# Shaping a minibinder for a bacterial transcriptional regulator

The target, a DNA-binding transcriptional regulator from the Terrabacteria group, or possibly one domain of it: MLKRRQPVATPRPKSGAPAQTWVTPATTDLFQTIAGLKSPDEAERFFRDLCTIPELHTLAHRWEVAKLLDQGVHYADIAQRTGASTATITRINSWRRFGTGGYRLLLDRRKARSR

The starting design, a minibinder of 91 residues: NGKPIPRDQYRAEVDSMIDKLFAMAKEAGGELDQDDLDMIQDLFAVWKKLRLYGMSFERAEKEFKEVYKKHKGPFAEKILNIFIEELKKAQ

Here is the predicted structure of the unmutated complex.
Amino acid sequence: MLKRRQPVATPRPKSGAPAQTWVTPATTDLFQTIAGLKSPDEAERFFRDLCTIPELHTLAHRWEVAKLLDQGVHYADIAQRTGASTATITRINSWRRFGTGGYRLLLDRRKARSR
Amino acid sequence: NGKPIPRDQYRAEVDSMIDKLFAMAKEAGGELDQDDLDMIQDLFAVWKKLRLYGMSFERAEKEFKEVYKKHKGPFAEKILNIFIEELKKAQ
Repeated sequence: MLKRRQPVATPRPKSGAPAQTWVTPATTDLFQTIAGLKSPDEAERFFRDLCTIPELHTLAHRWEVAKLLDQGVHYADIAQRTGASTATITRINSWRRFGTGGYRLLLDRRKARSR
Repeated sequence: NGKPIPRDQYRAEVDSMIDKLFAMAKEAGGELDQDDLDMIQDLFAVWKKLRLYGMSFERAEKEFKEVYKKHKGPFAEKILNIFIEELKKAQ
């Protein structure tokens, strides 16, 4: 179903548009659909239909690493606990700290709820 | 001063630099330790200011060297040299 996507844009646009126009009507509709999910059960059903099991595991794995990084867990311990390479952990950390703010937004919400 | 670049280009640069840093450590027969990895993230903070927020190249080089002074990992000098080389390419 879904292909693995690179987290960074390529130097050349894939659709013939400028490199910074990766957002399409299709991606906008997908984001709006996700934003309308009302429960964990709805999210599980939607993502299970949308994704393969390996894709789900990849997404969940990235989220787990991001959570551990935000908690201050050292890279070697994250690698041991998750099986991620230190290069992968470094790349996720660069997105957490210097990406689009998506990880930061949801990690901050998570901390606010756990008070 | 550097002209801001598109964020997707910034992300591609960061990914390429991560690949170079890990390749360098492998070629040297070692591994980046926690202090090296922390240094890399501190240098990426400077790279962000340079590439997205228009920091001057001269200021970025100075800040890279300030980060280097704070780190004692086995690859600290080689990490700095990679960032300096990338800075020269960006000019």

The site is mostly helical. The target offers aromatic rings at Tyr75, Trp95 and Phe98, positive charges at Arg91 and Arg97, and a patch of small side chains at Thr86, Ala87 and Thr90. The binder faces it with Arg7, Arg11, Asp15, Ile18, Asp19 and Phe22 on helix 1, and Gln34, Leu37, Gln41, Phe44, Ala45 and Lys48 on helix 2.

Every structure here, like every gain, loss or tie, is computed rather than measured. Each round edits the current lead, the best design so far, and is compared with it. Target residues are always identified as such, and all others belong to the binder.

## Beside the target's Phe98

Round 1. What happens if the starting design takes Arg11Asn on helix 1, with Phe44Met and Lys48Phe on helix 2?

Prediction: Modelled affinity is much lower. Position 11 still lies against target Trp95, and positions 44 and 48 against target Phe98. With the partners unchanged, the contacts do not explain the loss, and no single edit can be blamed.

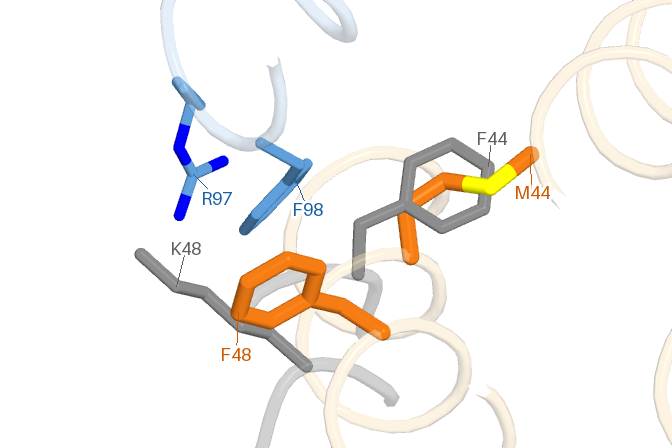
Lys48Phe and Phe44Met beside target Arg97 and Phe98, with old side chains in gray, new ones in orange and target residues in blue. Each close-up shows one of several predicted models, with close polar atoms joined by dashes; the text goes by what most predictions agree on, which may be fewer bonds.

Round 2. How does Ala45Glu, on helix 2, fare alone?

Prediction: It lowers predicted affinity. Alanine rests on target Phe98, and glutamate keeps that contact while adding a salt bridge to target Arg97. Binder Arg7 also picks up target Thr100. A charged group must shed water to enter an interface, and the new bridge may not repay that cost.

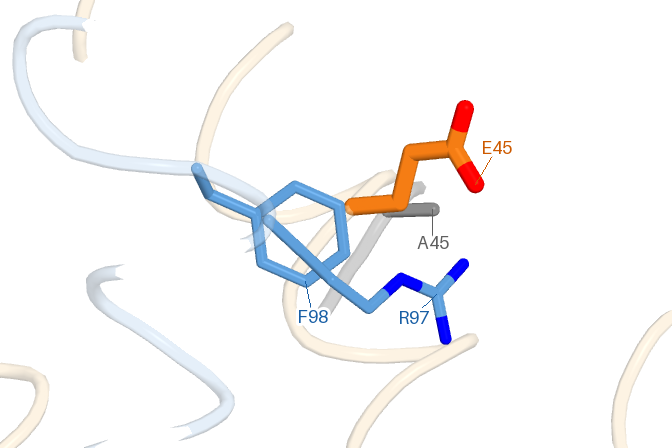
Ala45Glu with target Arg97 and Phe98.

## Around the target's Arg91 and Thr90

Round 3. What should we expect from Asp15Pro, within helix 1?

Prediction: Computed affinity is far lower. Aspartate lies against target Arg91 and forms a salt bridge with it, whereas proline meets target Trp95 in a different binding orientation. Proline has neither a charge nor a backbone NH, so both the lost bridge and a disturbed helix could contribute.

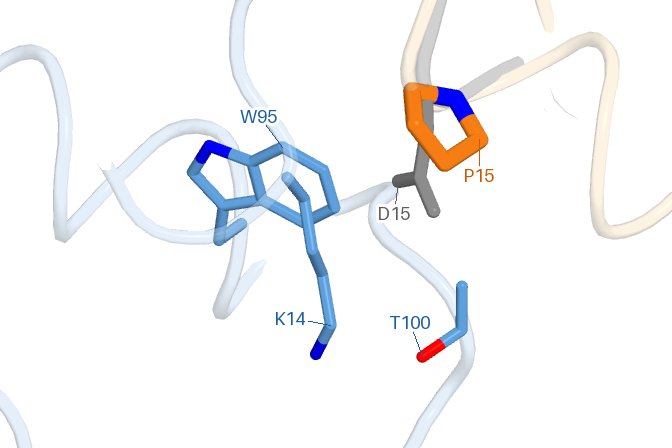
Asp15Pro with target Lys14, Trp95 and Thr100, the old binder superimposed on the new pose.

Round 4. Suppose Asp8Glu and Asp19Tyr on helix 1 come with Gln41Thr on helix 2?

Prediction: Expected affinity is much lower, and the binder cannot be placed reliably. In the current lead, Asp8 grazes target Gln20 and Trp22, and Asp19 pairs with target Arg91. Gln41 hydrogen-bonds to the target's Tyr75 and Thr90 backbone while leaning on its Asn93. Without a dependable structure, we cannot say which of these contacts survive.

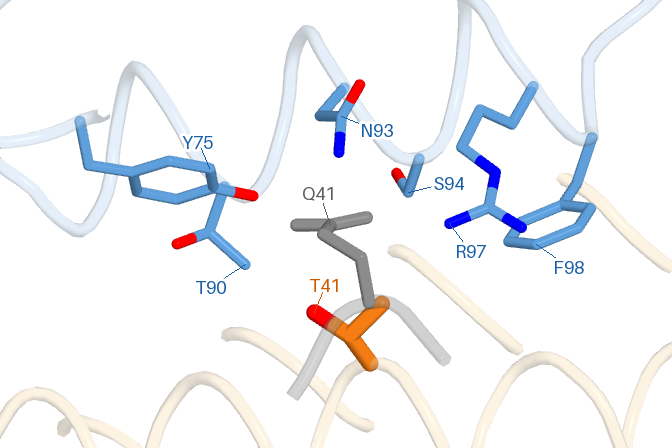
Gln41Thr among target Tyr75, Thr90, Asn93 and Ser94.

Round 5. Which way does Leu37Asp, on helix 2, move the design?

Prediction: Toward lower computed affinity. Leucine sits against target Tyr75. Aspartate touches target Tyr75 and Thr90 and hydrogen-bonds to both, as well as to target Asn93, while binder Gln34 shifts its packing from target His74 to Tyr75. The new bonds may merely replace bonds to water, leaving a partly buried charge where a nonpolar contact had been.

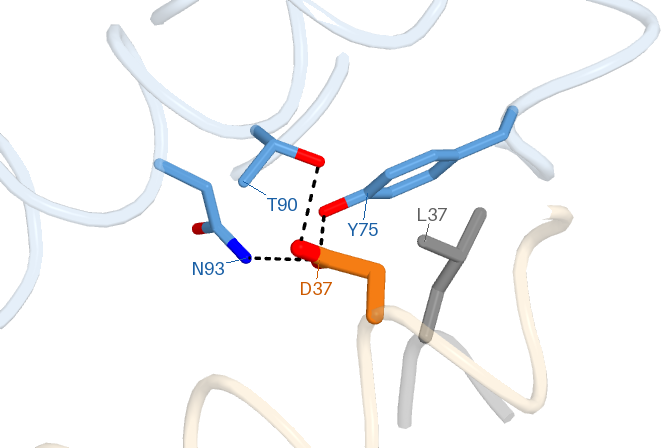
Leu37Asp with target Tyr75, Thr90 and Asn93.

Round 6. What about Arg11Leu, Ala12Arg and Phe22Met, all on helix 1?

Prediction: Together they leave predicted affinity far lower. Leu11 retains target Trp95, Met22 covers target Thr86, Ala87 and Thr90 as phenylalanine does, and position 12 has no lasting contact in either form. Hydrogen bonds even appear from Asp8 to target Trp22 and from Gln41 to target Ser94. The contacts give no clear cause, though this is another large loss in which Arg11 is replaced.

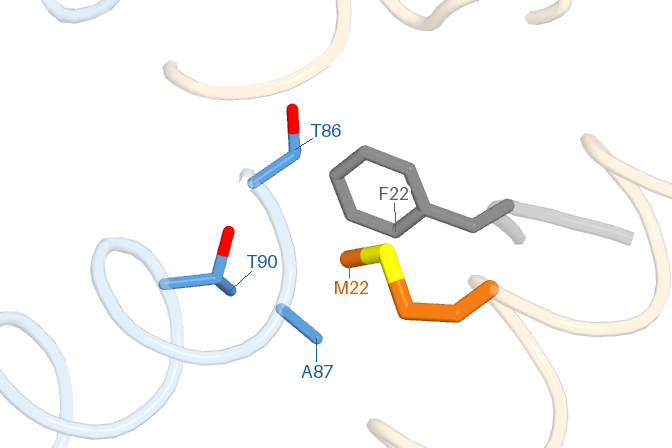
Phe22Met over target Thr86, Ala87 and Thr90.

## The rim and the centre

Round 7. What follows from Pro6Leu in a loop, Tyr10Ile on helix 1 and Asp42Arg on helix 2?

Prediction: Modelled affinity is lower. The original residues only brush target Gln20, Phe98 and Arg97, respectively. Their replacements hold no steady contact, and the binder shifts. Residues at the rim may help position a binder even when they touch little.

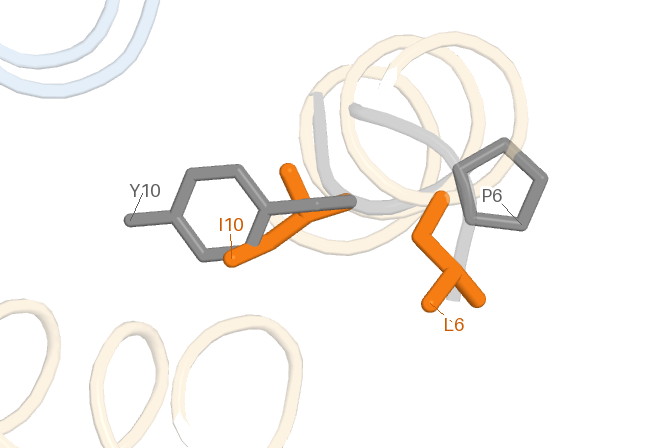
Pro6Leu and Tyr10Ile, the old binder superimposed on the new pose, with no target residue near enough to draw.

Round 8. What does Gln41Met do by itself on helix 2?

Prediction: Computed affinity is higher, and this variant becomes the current lead. Glutamine's hydrogen bonds to the target's Tyr75 and Thr90 backbone disappear. Methionine keeps the contact with target Asn93 and adds target Ser94, while binder Gln34 settles against target Tyr75. A flexible, nonpolar chain plausibly fills this space without the cost of stripping water from an amide, even though its neighbours are polar.

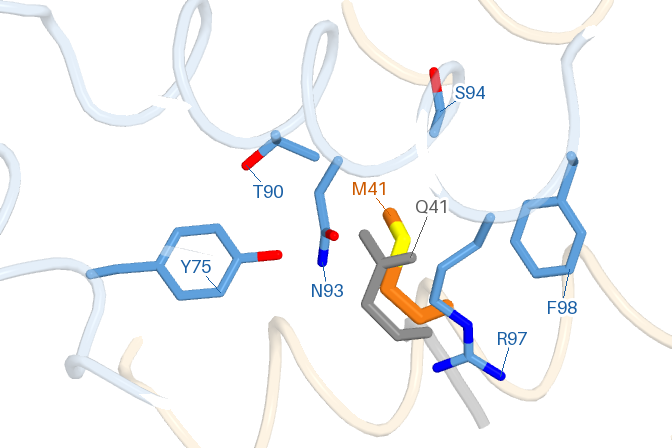
Gln41Met among target Tyr75, Thr90, Asn93 and Ser94.

Round 9. What if Asp8Glu and Ile18Trp on helix 1 accompany the reversal Met41Gln?

Prediction: Expected affinity is much lower, with no trustworthy placement of the binder. Beforehand, Asp8 skims target Thr21 and Trp22, Ile18 nestles against target Thr90 and Arg91, and Met41 meets target Asn93 and Ser94. Undoing the previous gain probably hurts, and tryptophan may be too large for position 18, but the effects cannot be separated.

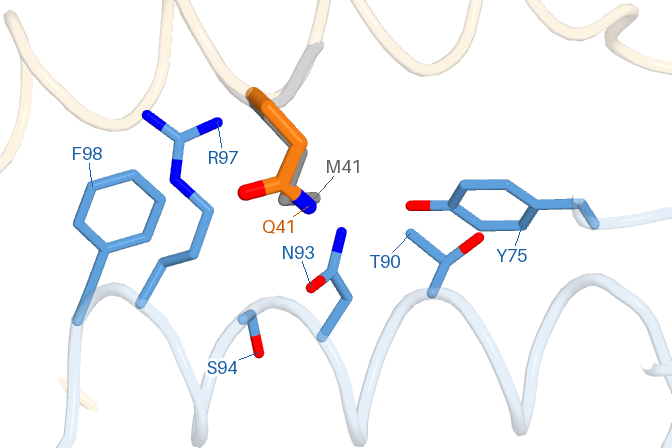
Met41Gln near target Tyr75, Thr90, Asn93 and Ser94, the variant superimposed on the earlier design's pose.

Round 10. How do Ile18Val and Phe22His on helix 1 combine with Phe44Tyr on helix 2?

Prediction: The combination has lower predicted affinity. Val18 keeps target Thr90 and Arg91 and adds target Ala87. His22 stays on target Thr86 and Ala87 but trades packing for a hydrogen bond at target Thr90, and Tyr44 reaches target Ser94 as well as Phe98. Each edit makes a nonpolar side chain smaller or more polar, which may matter more than the added partners.

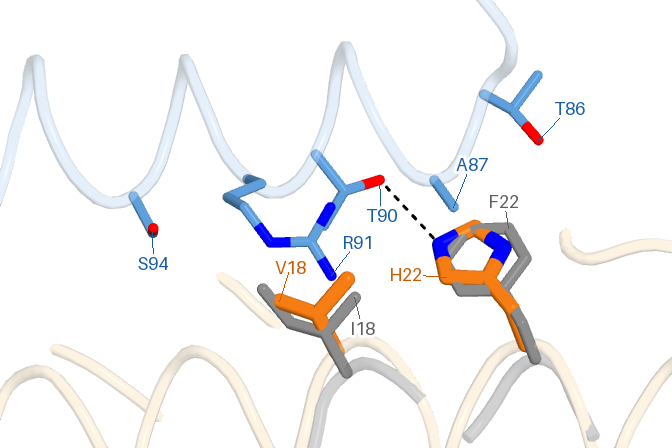
Phe22His and Ile18Val with target Thr86, Ala87, Thr90 and Arg91.

Round 11. And Phe22Gln on helix 1, with Met41Trp and Asp42Arg on helix 2?

Prediction: Modelled affinity is far lower, and no dependable arrangement emerges. The edits replace the ring covering target Thr86, Ala87 and Thr90, the methionine against target Asn93 and Ser94, and an acid just reaching target Arg97. Lost packing, crowding and charge repulsion are all possible causes.

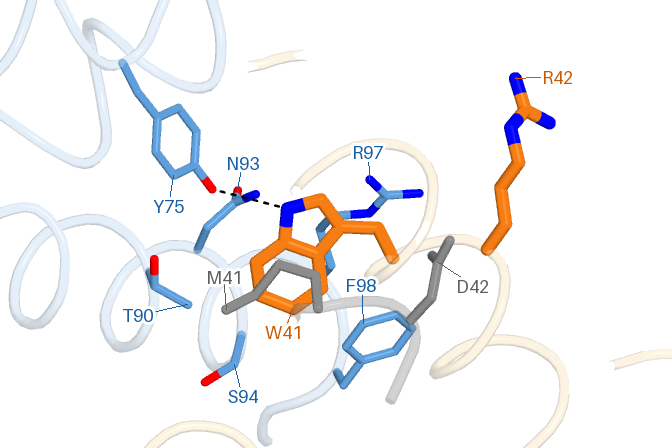
Met41Trp and Asp42Arg near target Asn93, Ser94 and Arg97.

Round 12. Where do Pro6Thr in the loop, and Met41Gln and Ala45Glu on helix 2, leave us?

Prediction: With lower computed affinity. Position 6 has no stable contact before or after. Gln41 keeps target Asn93 and bonds to the target's Thr90 backbone, but lets go of target Ser94, which also loses its hydrogen bond from binder Arg11. Glu45 stays on target Phe98 and again bridges to target Arg97. The result agrees with rounds 2 and 8, where these polar residues each fared worse than the nonpolar alternative.

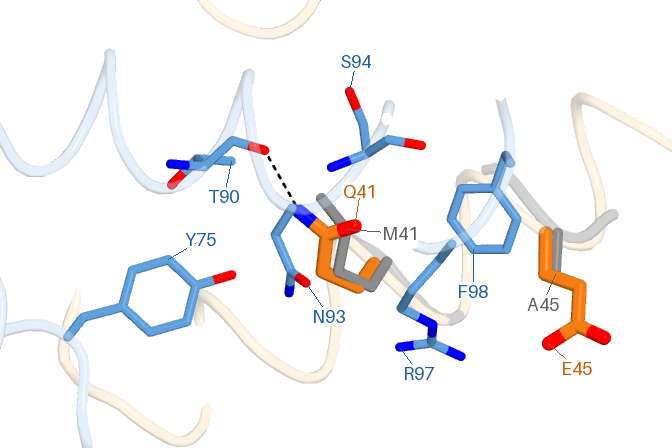
Met41Gln and Ala45Glu with target Thr90, Asn93, Ser94, Arg97 and Phe98.

Round 13. What is the effect of Ile18Asn alone, on helix 1?

Prediction: It makes expected affinity much lower. Isoleucine presses against target Thr90 and Arg91, while asparagine only grazes those residues and target Ala87. Binder Asp15 also loses its salt bridge to target Arg91. This suggests that nonpolar bulk at position 18 both fills the interface and steadies the arginine for its charged partner.

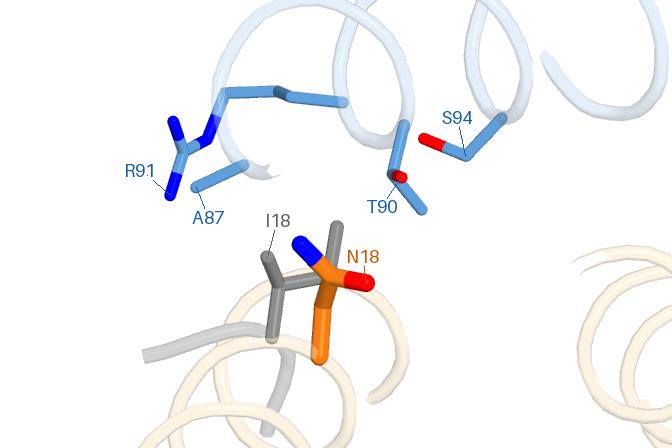
Ile18Asn with target Ala87, Thr90, Arg91 and Ser94.

## Along the target's aromatic residues

Round 14. What comes of Asp15Glu on helix 1, together with Leu37Phe and Ala45Glu on helix 2?

Prediction: Modelled affinity is higher, and all three edits join Met41 in the current lead. The longer Glu15 preserves the bridge to target Arg91, lies along that residue and hydrogen-bonds to target Trp95. Phe37 offers a broader surface to leucine's partners, target Tyr75 and Thr86. Glu45 keeps target Phe98 and adds the bridge to target Arg97. Meanwhile, packing is lost between Gln34 and target Tyr75, and between Met41 and target Ser94. Since Ala45Glu was unfavourable alone, the other edits are likelier sources of the gain, though neither is isolated.

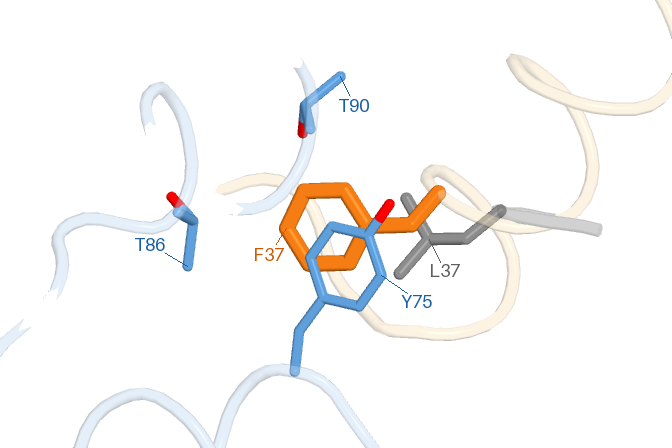
Leu37Phe beside target Tyr75, Thr86 and Thr90.

Round 15. What happens with Tyr10Phe, Lys48Glu and Glu58Lys, on helices 1, 2 and 3 respectively?

Prediction: The set gives higher predicted affinity and is carried forward. Positions 10 and 48 touch target Phe98 before and after, while position 58 has no regular partner. Binder Arg7 gains a hydrogen bond to the target's Phe98 backbone and packs against its Gly99, and Met41 recovers target Ser94. A closer fit at this end of the site could explain the gain, but the credit belongs to the set.

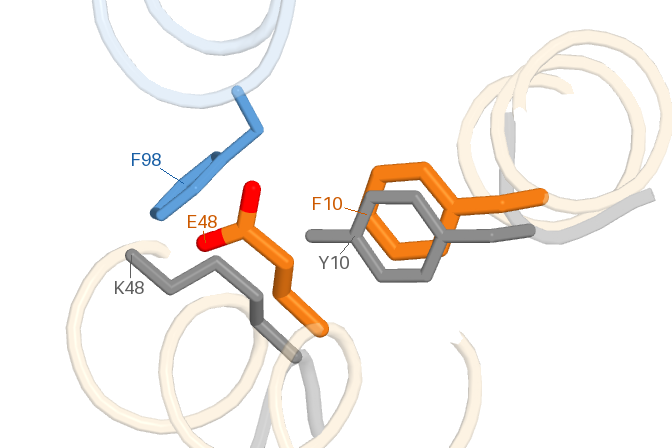
Lys48Glu and Tyr10Phe around target Phe98.

Round 16. How does the design respond to a charge reversal on helix 2, Glu45Arg?

Prediction: Computed affinity is about the same, and the current lead keeps Glu45. The salt bridge to target Arg97 gives way to two nearby positive charges, while contact with target Phe98 persists. As in round 2, the bridge seems worth little, perhaps because water screens the charges here.

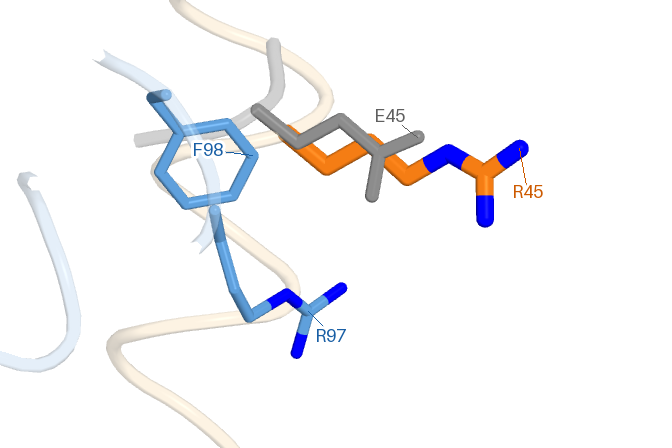
Glu45Arg with target Arg97 and Phe98.

Round 17. Suppose we take Phe10Arg and Arg11Glu on helix 1, plus Phe37Asn on helix 2?

Prediction: Expected affinity ends up far lower. Arg10 remains on target Phe98 and adds a bond to its backbone. Glu11 retains only target Trp95, losing arginine's packing on target Ser94 and its hydrogen bonds to that residue and the target's Phe98 backbone. Asn37 keeps target Tyr75 but exchanges packing on target Thr86 for a bond to target Thr90, and Arg7 no longer rests against target Gly99. The lost Arg11 network and the polar residue at 37 are both reasonable suspects.

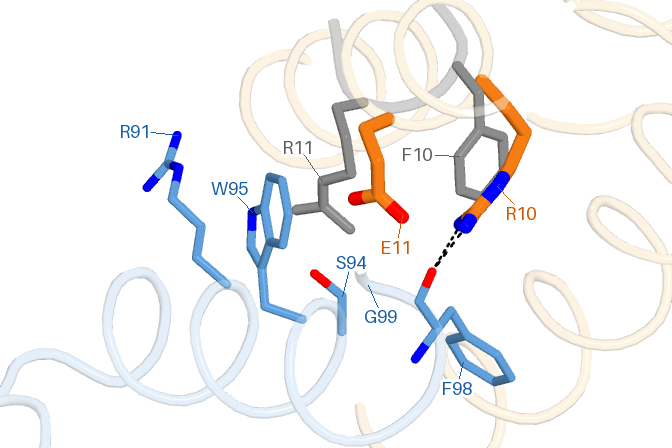
Arg11Glu and Phe10Arg with target Ser94, Trp95, Phe98 and Gly99.

Round 18. What do Arg7Gln on helix 1, and Gln34Ile and Phe37Trp on helix 2, bring?

Prediction: They bring much lower modelled affinity. Of arginine's contacts with target Phe98 and Gly99, Gln7 keeps only the bond to the glycine backbone. Ile34 still touches target His74, but its side chain cannot bond to the target's Tyr75 backbone. Trp37 stays on target Tyr75 and moves from target Thr86 to Thr90, while Met41 loses target Asn93 and Ser94. The larger ring may displace helix 2, and the missing backbone bonds may add to the loss.

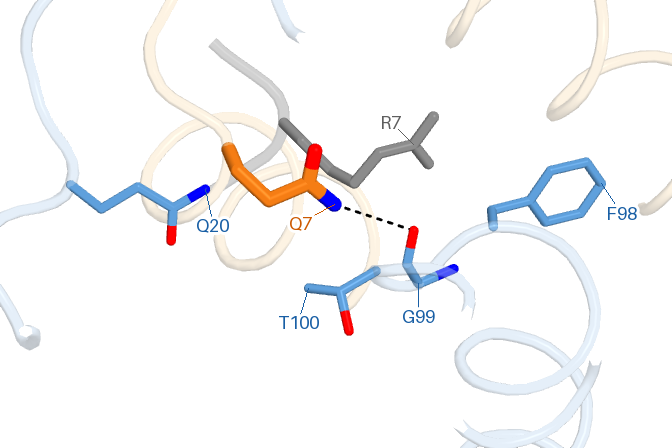
Arg7Gln near target Gln20, Phe98, Gly99 and Thr100.

## The whole interface

The best design comes from round 15 and carries Tyr10Phe, Asp15Glu, Leu37Phe, Gln41Met, Ala45Glu, Lys48Glu and Glu58Lys. Its predicted affinity is much higher than the starting design's, and its interface is modelled with confidence.

Its sequence: NGKPIPRDQFRAEVESMIDKLFAMAKEAGGELDQDDFDMIMDLFEVWEKLRLYGMSFKRAEKEFKEVYKKHKGPFAEKILNIFIEELKKAQ

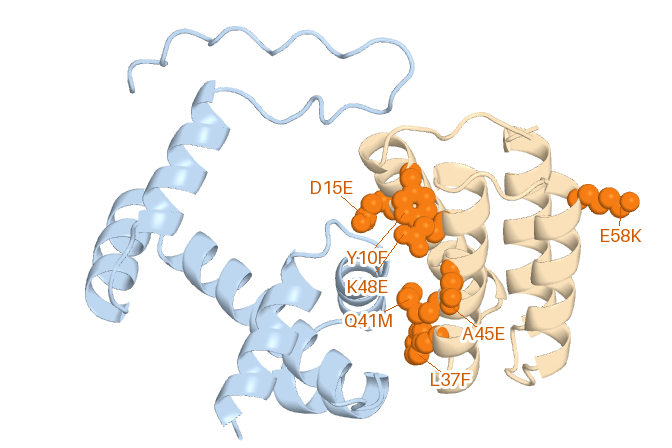
The whole final complex, with the target in pale blue, the binder in pale orange and side chains that differ from the start as orange spheres.

So what does this target want? The predictions favor a nonpolar centre, with Ile18 against target Thr90 and Arg91, flexible Met41 against target Asn93 and Ser94, and a hydrophobic residue such as Phe37 on target Tyr75. Single edits support nonpolar over polar side chains at all three positions. The case for Phe22 over the target's Thr86, Ala87 and Thr90, and for Phe10 and Phe44 around its Phe98, rests on combined edits.

Around that centre, the favored design has polar side chains with enough reach. Glu15 meets target Arg91 and Trp95, Arg7 and Arg11 bond to the target backbone around Ser94, Phe98 and Gly99, and Gln34 bonds to the backbone of target Tyr75. Position 45 appears to tolerate either charge.

The predictions argue against proline at 15, small polar residues at 18 and 37 and, less directly, against replacing Arg11 or putting tryptophan at 18, 37 or 41. They also discourage giving up nonpolar packing merely to gain a hydrogen bond.